# Fitting a minibinder to a hydrophobic patch with a charged rim

An exposed hydrophobic patch ringed by charges poses a chemical problem: a binder must cover the nonpolar surface without stripping water from charged groups that then find no partner. The target here, a STAS/SEC14 domain-containing protein from Hymenobacter, presents such a site to a helical minibinder of 65 residues. All structures and binding changes below are computed, not measured.

Target sequence: MPMALHTLYDAPTLTISYDYANDWLYLDWHGALDDESVMTGALKLLELLKQQNCSKVLNDNTRITGLWADAAKWGSDVFFPMLYEAGCRYFSWVYSPERYSQLSAQLAVQHTTAGITIMTFQSLDTATEWLQRM

Starting binder: MEEIYERYGARSPMEQEFILQKLGNAKKANPGLTNADLNVLFEKYLDQMDSGELQKEYEEFLEAQ

The predicted pose of the binder on its target:
């Protein structure tokens, strides 16, 4: 199913859109990220997920660079539990091809204990297909 | 061939967290570090983990968790 996006939030490092064909939030990150920009964007996702009452998130890191290890740890310890409580159940994550952004994302995924089903992918197409089946 | 990825991937999850935290701390201390600089530090930290040179610092990291 092709995406049918309505932009809800548009910032220098992150665009968040509602996909009304698939009923999920699409996170299109871009640029060089650091701990602060990751945490700021994550908290905006939390706000919008509550407003849209979505249980699915498509997190697209294909266009980012940067090392955000502290934000990754914060993500696993604090953010994902909050996102679960807000109603998120499925989180499809497309990795950056850039070394330190990919390693930062892997850190967040491997340490999370939240009840969200998180699945990681190398391509947006496979990430989208998986999330559609959930 | 990305030998460094394989060496990092072979480390335990807690060792991986320690190495990335140490890289992040270096970047915060010197925001001008490039990815090429980070690659040099990454390999250095992996060498130091292999040799035991970072063992005490790693143990302190574990205690702080």
């Amino acid at each position: 199913m092709p995406m049918a996006l309505h932009t809800l939030y548009d910032a220098p490092t992150l665009t968040i859109s509602y996909d009304y064909a698939n009923d999920w939030l699409y996170l299109d990150w871009h640029g060089a990220l650091d701990d602060e920009s990751v945490m700021t964007g994550a908290l905006k996702l939390l706000e919008l997920l509550k407003q849209q009452n979505c249980s699915k998130v498509l997190n697209d890191n294909t266009r980012i660079t940067g090392l955000w290890a502290d934000a990754a740890k914060w993500g696993s310890d604090v953010f994902f539990p909050m996102l679960y409580e807000a109603g998120c159940r499925y989180f499809s994550w497309v990795y950056s091809p850039e070394r330190y952004s990919q390693l930062s994302a892997q850190l967040a995924v491997q340490h999370t204990t939240a009840g969200i089903t998180i699945m990681t992918f190398q391509s947006l197409d496979t990430a989208t297909e998986w999330l559609q089946r959930m | 061939m990305e030998e460094i990825y394989e060496r990092y991937g072979a480390r335990s999850p807690m060792e991986q967290e320690f190495i990335l935290q140490k890289l992040g701390n270096a970047k915060k201390a010197n925001p001008g570090l490039t990815n090429a600089d980070l690659n040099v530090l990454f390999e250095k930290y992996l060498d130091q983990m292999d040799s035991g040179e970072l063992q005490k610092e790693y143990e302190e990291f574990l205690e702080a968790q």

The target's Tyr100, Leu103 and Leu107 form the patch along a helix, with Asp35, Asp70, Lys73, Glu98 and Arg99 around it. Each trial mutates the best design so far, called the incumbent, and is judged against it.

## The hydrophobic patch and its neighbours

Trial 1 makes Pro13Leu and Leu20Glu in binder helix 2. Pro13 grazes the target's Gln110 and His111, while Leu20 rests on its Leu103 and Leu107. With these mutations applied, binding is predicted to be reduced. The binder shifts: Leu13 meets target Lys73, Leu107 and His111, Glu20 hydrogen-bonds to target Ser104 and the Ala69 backbone, and binder Lys28 loses its salt bridges to Asp35 and Asp70. The new contacts probably fail to repay those losses and the cost of burying a carboxylate.

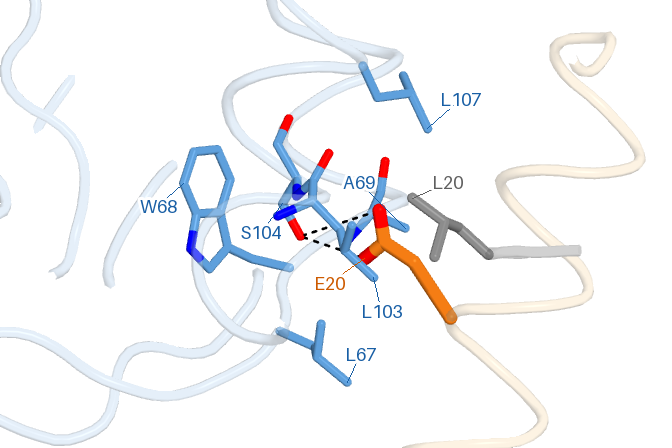
Leu20Glu, with the old side chain in gray, the new one in orange, and target residues including Ala69, Leu103, Ser104 and Leu107 in blue. Dashes in these pictures mark polar contacts in a single prediction; the text counts only contacts that most of the models share.

Trial 2 pairs Tyr5Met in helix 1 with Leu38Phe in helix 3. Tyr5 lies against target Arg99 and Leu103, hydrogen-bonding to the arginine; Leu38 holds target Tyr100 through packing and a backbone hydrogen bond. The variant is expected to bind far less tightly than the incumbent. No reliable placement emerges, so the lost tyrosine and the bulkier residue at 38 both remain suspects.

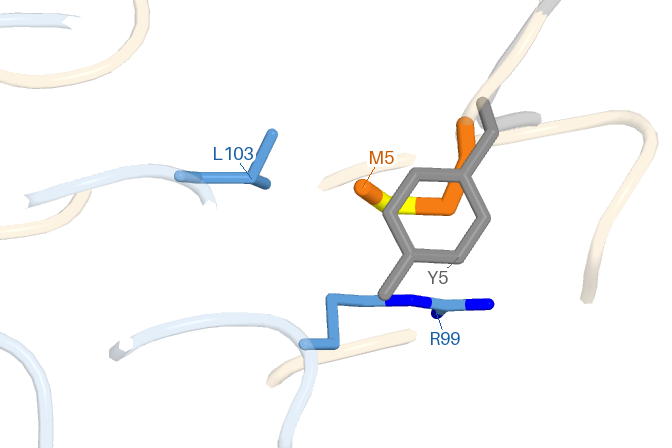
Tyr5Met beside target Arg99 and Leu103, with the variant laid onto the earlier pose.

Trial 3 combines Glu17Val in helix 2 with Asn39Tyr in helix 3. Glu17 touches target Leu107 and forms a salt bridge with Lys73, while Asn39 hydrogen-bonds to target Arg99 and Tyr100. Against the incumbent, the pair is predicted to leave a much poorer binder. Its position on the target is uncertain. A tyrosine ring may not fit where the compact amide sits, though neither mutation is tested alone.

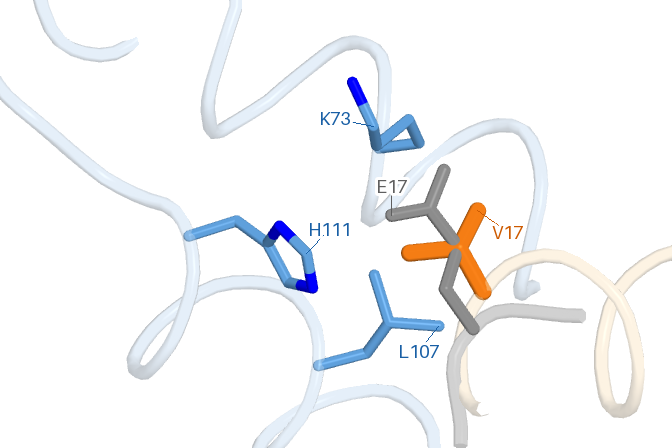
Glu17Val with target Lys73, Leu107 and His111.

Trial 4 tries Pro13Phe and Leu20Ala, replacing the proline near target Gln110 and His111 and the leucine over target Leu103 and Leu107. With both applied, modelled binding is greatly reduced, and no trustworthy complex results. Alanine plausibly leaves the target's leucines poorly covered, although the new phenylalanine could also contribute.

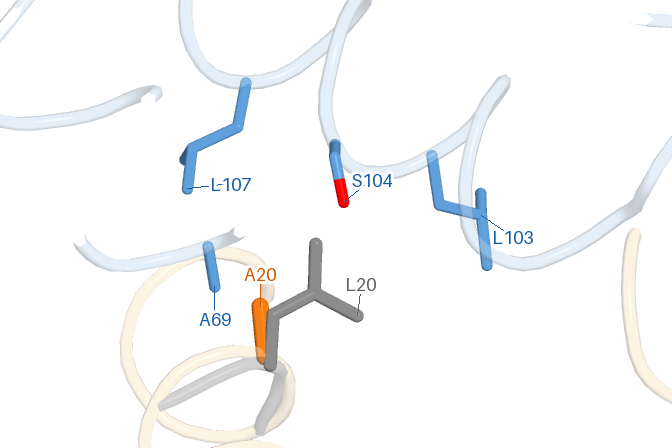
Leu20Ala overlaid on the earlier pose, near target Ala69, Leu103, Ser104 and Leu107.

Trial 5 introduces Leu23Val in helix 2 and Leu38Thr in helix 3, where both leucines lean on target Tyr100. By prediction, this variant should bind far less tightly than the incumbent, which is still the starting design. The new contacts cannot be assigned with confidence. Both replacements are shorter and branch next to the backbone, which may cost both reach and helix stability.

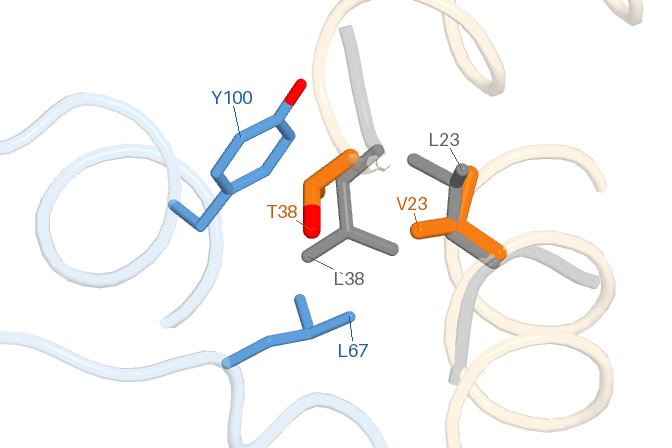
Leu38Thr and Leu23Val laid onto the earlier pose, with target Leu67 and Tyr100.

## The acidic rim at Asp70 and Glu98

Trial 6 makes Gln21Ile in helix 2, where the glutamine only brushes target Ala69 and Asp70. Against the incumbent, this is predicted to give a much better binder, and Ile21 is carried forward. The isoleucine lightly touches the same residues and Lys73, and binder Gln65 gains a hydrogen bond to that lysine. These modest changes hardly explain so large a gain; perhaps a rigid nonpolar side chain shelters the edge of the patch.

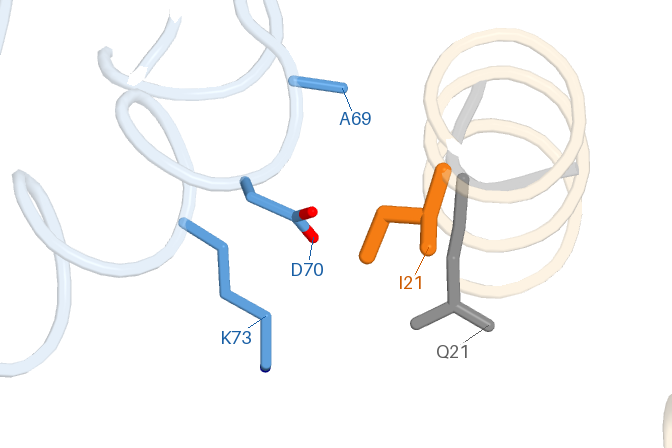
Gln21Ile with target Ala69, Asp70 and Lys73.

Trial 7 brings Asn35Thr and Phe42Leu to helix 3. Both original residues touch target Tyr100; Asn35 also hydrogen-bonds to target Glu98, and Phe42 reaches Leu103. With the pair applied, binding is predicted to be enhanced, and both join the incumbent. Thr35 and Leu42 keep only the Tyr100 contacts. Elsewhere, binder Tyr5 leaves Leu103, binder Asn39 releases Arg99, and the Pro13 backbone bonds to target Gln110 instead of His111. Smaller side chains may seat better around Tyr100, but the credit cannot be divided.

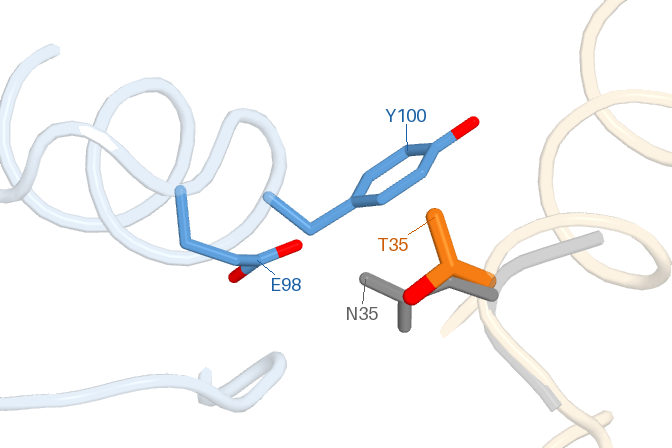
Asn35Thr beside target Glu98 and Tyr100.

## Lys73 and the adjoining surface

Trial 8 tests Glu17Leu with Asn39Thr. In this incumbent, Glu17 hydrogen-bonds to target His111 as well as meeting Lys73 and Leu107, and Asn39 bonds to target Tyr100. The variant is expected to bind less tightly than the incumbent. Thr39 preserves the bonding to Tyr100, while Leu17 lies against the glutamate's former partners without its salt bridge or hydrogen bond. Lost charge pairing is one possible cause, and a poorer fit of either side chain is another.

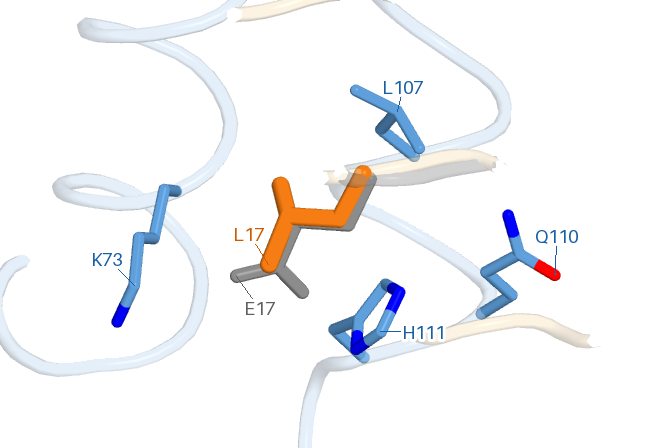
Glu17Leu among target Lys73, Leu107, Gln110 and His111.

Trial 9 places Gln65Trp at the binder's C-terminus, where the glutamine hydrogen-bonds to target Lys73. Against the incumbent, the mutation is predicted to leave a poorer binder. Trp65 merely skims target Lys73, Asp77 and His111, so it apparently gives up a polar interaction without burying its ring in return.

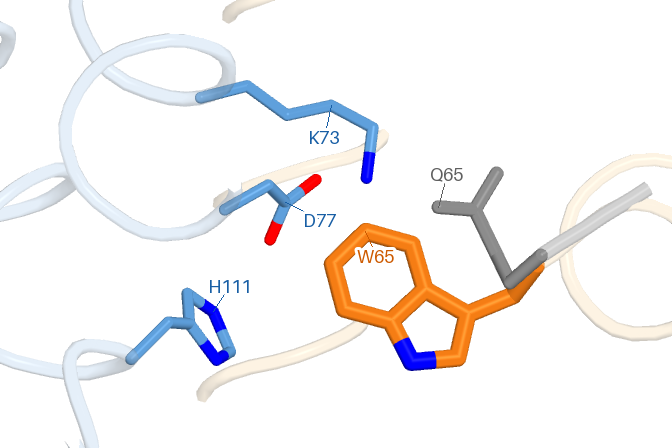
Gln65Trp near target Lys73, Asp77 and His111.

Trial 10 combines Leu20Trp and Leu38Met. Leu20 covers target Leu103 and Leu107, and Leu38 now touches target Leu67 as well as Tyr100. With these mutations applied, computed binding is sharply reduced. The binder cannot be placed reliably. Tryptophan may be too large for the middle of the interface, though the flexible methionine could share the blame.

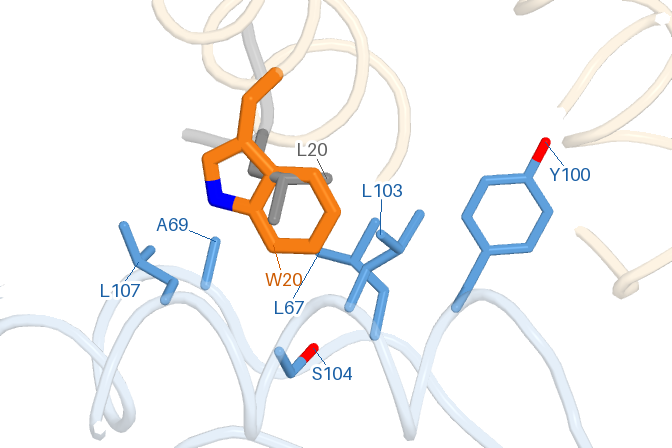
Leu20Trp with target residues including Leu67, Tyr100, Leu103 and Leu107.

Trial 11 makes Tyr8Phe and Ile21Val. Tyr8, in helix 1, sits on target Leu103, and Ile21 lies loosely beside target Ala69, Asp70 and Lys73. By prediction, the variant should bind far less tightly than the incumbent. Phe8 still meets Leu103, Val21 no longer reaches Lys73, and binder Pro13 loses its backbone bond to Gln110. The contacts do not show why removing just a hydroxyl and a methyl group costs so much.

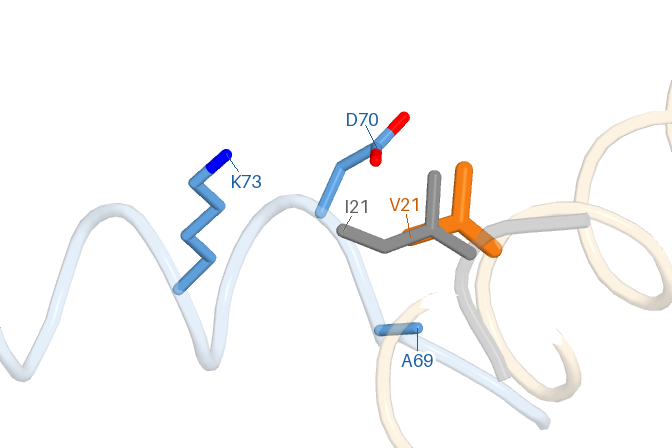
Ile21Val with target Ala69, Asp70 and Lys73.

## The surface facing helix 2

Trial 12 introduces Met14Ala in helix 2, at a methionine in glancing contact with target His111. Against the incumbent, predicted binding is essentially unchanged, and Met14 stays. Ala14 has no persistent partner on the target, which suggests that the methionine contributes little in this setting.

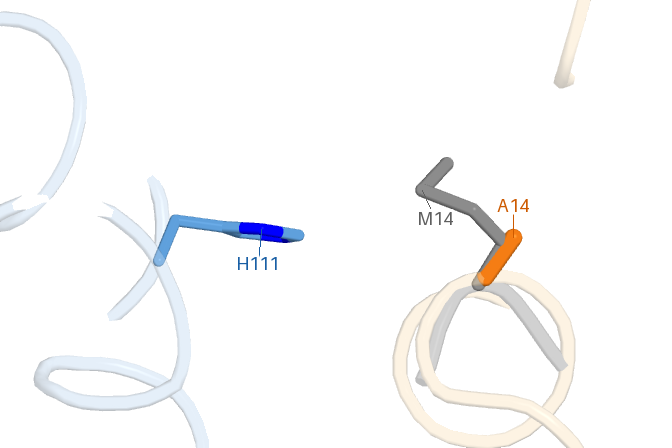
Met14Ala near target His111.

Trial 13 pairs Glu17Tyr with Thr35Val. Glu17 engages target Lys73, Leu107 and His111, while Thr35 rests on target Tyr100. With both applied, binding is predicted to be reduced. Val35 stays on Tyr100 and Tyr17 on Lys73 and Leu107, but the salt bridge and His111 bond disappear, as does binder Gln65's bond to Lys73. The ring may disturb the lysine's surroundings, or the threonine hydroxyl may matter in a way the contacts miss.

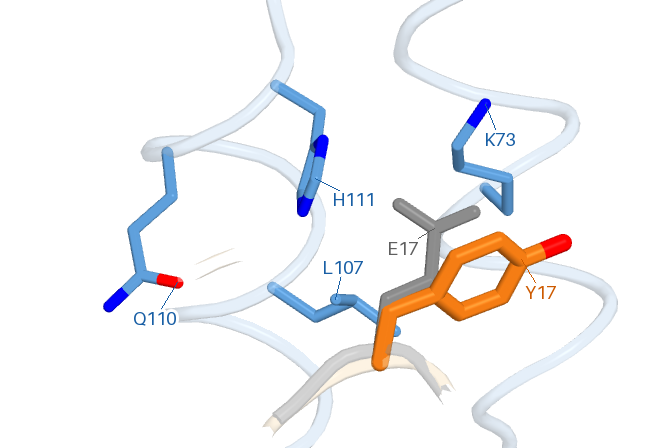
Glu17Tyr among target Lys73, Leu107, Gln110 and His111.

Trial 14 combines Ile21Asn with Thr35Val, changing the isoleucine near target Ala69, Asp70 and Lys73 and the threonine on target Tyr100. The variant is expected to bind far less tightly than the incumbent. It docks differently, with Val35 against target Asp70, Ala71 and Trp74 and Asn21 lacking a stable partner. Since Val35 stays on Tyr100 in trial 13, the polar residue at 21 is the likelier cause of the rearrangement.

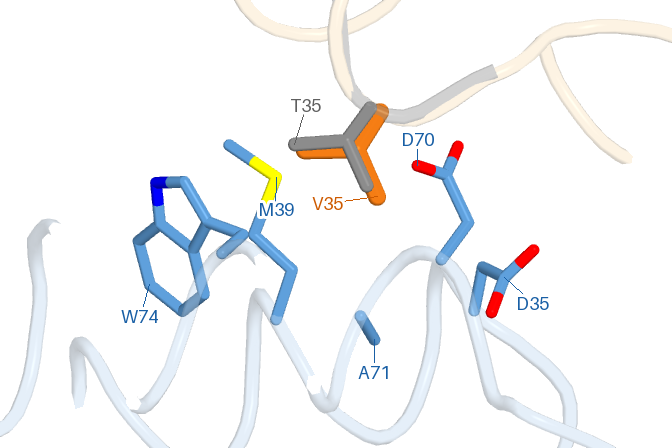
Thr35Val near target Asp70, Ala71 and Trp74, with the old binder laid onto the new pose.

Trial 15 tries Glu17Gln and Leu20Arg. Glu17 pairs with target Lys73, and Leu20 lies across target Leu103 and Leu107. Against the incumbent, these mutations are predicted to leave a much poorer binder, with no dependable binding geometry. Removing a negative charge near the lysine while placing a positive one over the leucines probably suits neither surface.

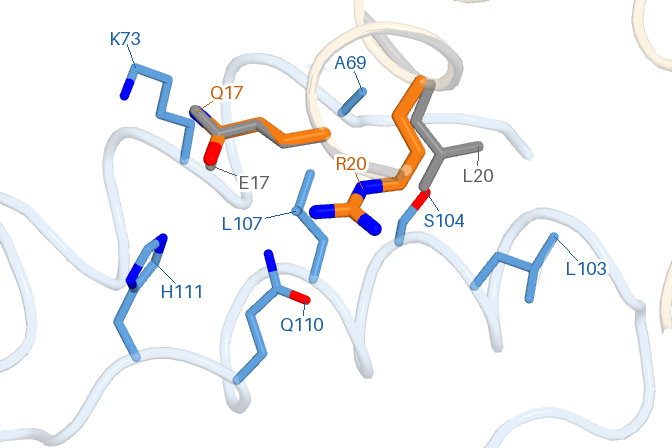
Leu20Arg and Glu17Gln laid onto the earlier pose, with target residues including Lys73, Leu103 and Leu107.

## The flanks at Arg99 and Gln110

Trial 16 makes Glu2Val near the binder's N-terminus, where the glutamate forms a salt bridge with target Arg99. With it applied, modelled binding is greatly reduced. Val2 finds no lasting contact, and binder Pro13 loses its backbone bond to Gln110. This lone mutation suggests that a negative charge near Arg99 is valuable, although glutamate may also stabilize the start of helix 1.

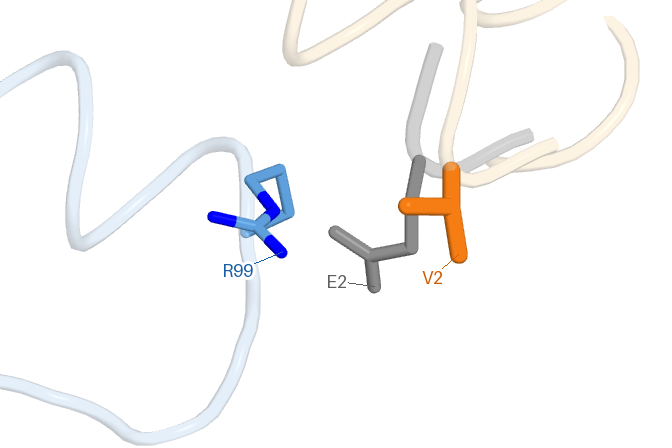
Glu2Val beside target Arg99.

Trial 17 tests Pro13Val, at the proline whose backbone hydrogen-bonds to target Gln110. The variant is expected to bind about as well as the incumbent and is not carried forward. Val13 lies against target Gln110 and His111, seemingly an even trade of a hydrogen bond for packing.

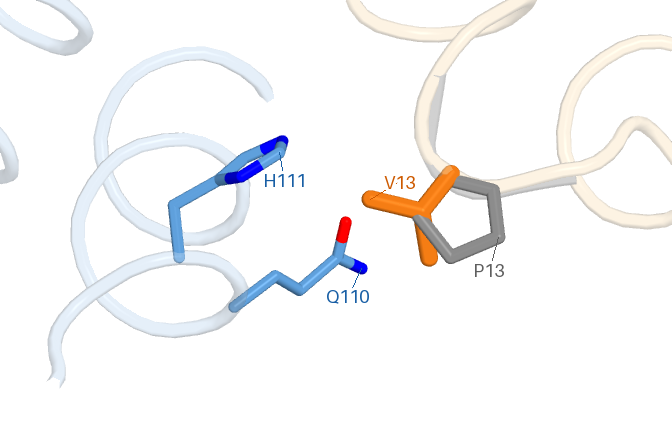
Pro13Val with target Gln110 and His111.

Trial 18 introduces Tyr5Phe and Pro13Tyr. Tyr5 now leans only on target Arg99, and Pro13 has its backbone bond to target Gln110. Against the incumbent, the pair is predicted to leave binding about the same, so neither is adopted. Phe5 spreads over target Arg99, Tyr100 and Leu103, while Tyr13 rests on Gln110. The hydroxyl at 5 looks dispensable, unless opposing effects cancel.

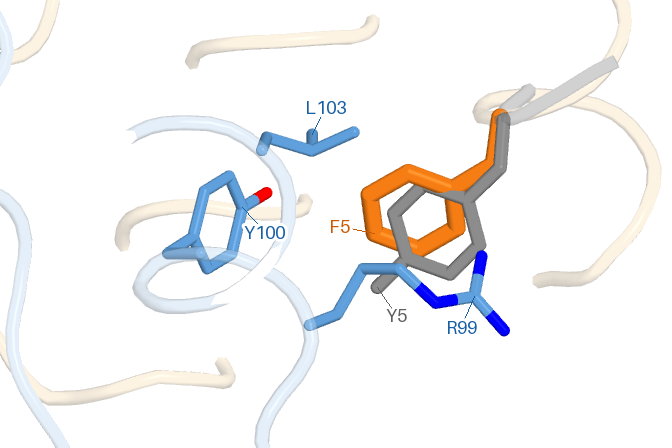
Tyr5Phe with target Arg99, Tyr100 and Leu103.

Trial 19 pairs Pro13Tyr with Glu17Ala, replacing the proline bonded to target Gln110 and the glutamate that engages target Lys73, Leu107 and His111. With both applied, binding is predicted to be enhanced, and both are kept. Tyr13 contacts all of those residues and hydrogen-bonds to the Leu107 backbone, while Ala17 still touches Lys73 and Leu107. Binder Met14 settles onto Lys73, and Ile21 onto Ala69 and Asp70. Positions 13 and 17 are a helical turn apart, so alanine plausibly makes room for the ring, though neither mutation is isolated.

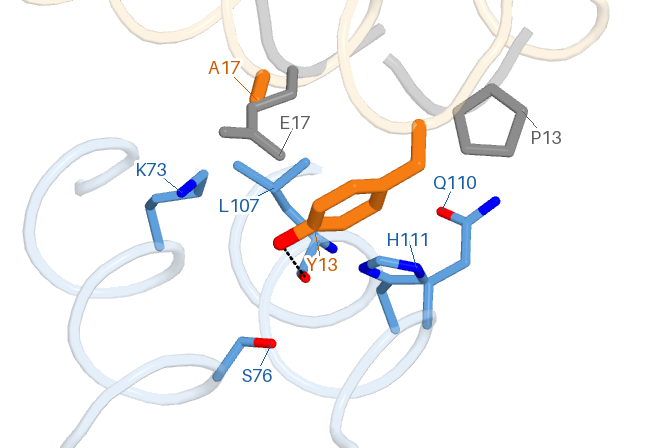
Glu17Ala and Pro13Tyr among target Lys73, Ser76, Leu107, Gln110 and His111.

## The whole interface

The best design of the series comes from trial 19 and carries Pro13Tyr, Glu17Ala, Gln21Ile, Asn35Thr and Phe42Leu. It is predicted to bind far better than the start, through a confidently modelled interface.

Final binder: MEEIYERYGARSYMEQAFILIKLGNAKKANPGLTTADLNVLLEKYLDQMDSGELQKEYEEFLEAQ

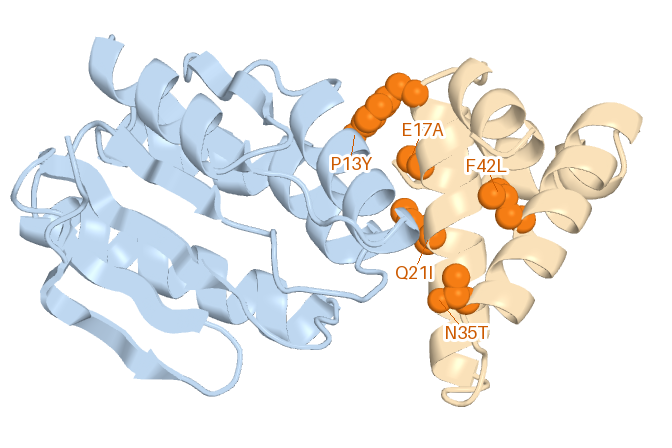
The final complex, with the target in pale blue, the binder in pale orange and side chains that differ from the start as orange spheres.

The predictions favor a nonpolar centre of well-matched size: binder Leu20 over target Leu103 and Leu107, with Tyr8 alongside, and binder Thr35, Leu38 and Leu42 around target Tyr100, to which Asn39 hydrogen-bonds. Every variant that replaces Leu20 or Leu38 fares worse, although each carries a second mutation.

At the rim, they favor isoleucine at binder position 21, beside target Ala69 and Asp70, and an aromatic ring at 5 against Arg99. Single mutations support keeping binder Glu2 and Gln65, although the Glu2 salt bridge is not among the final contacts. Binder Lys28 pairs with target Asp35 and Asp70 but is never varied. Not every charge pair is needed: tyrosine at 13 with alanine at 17 is preferred to proline with the salt-bridging glutamate.

The changes to avoid, as far as these mostly paired mutations can show, are charge or a large change of size at 20, a shorter or polar residue at 21, bulky uncharged residues at 17, and hydrophobic replacements for the polar side chains near the binder's ends.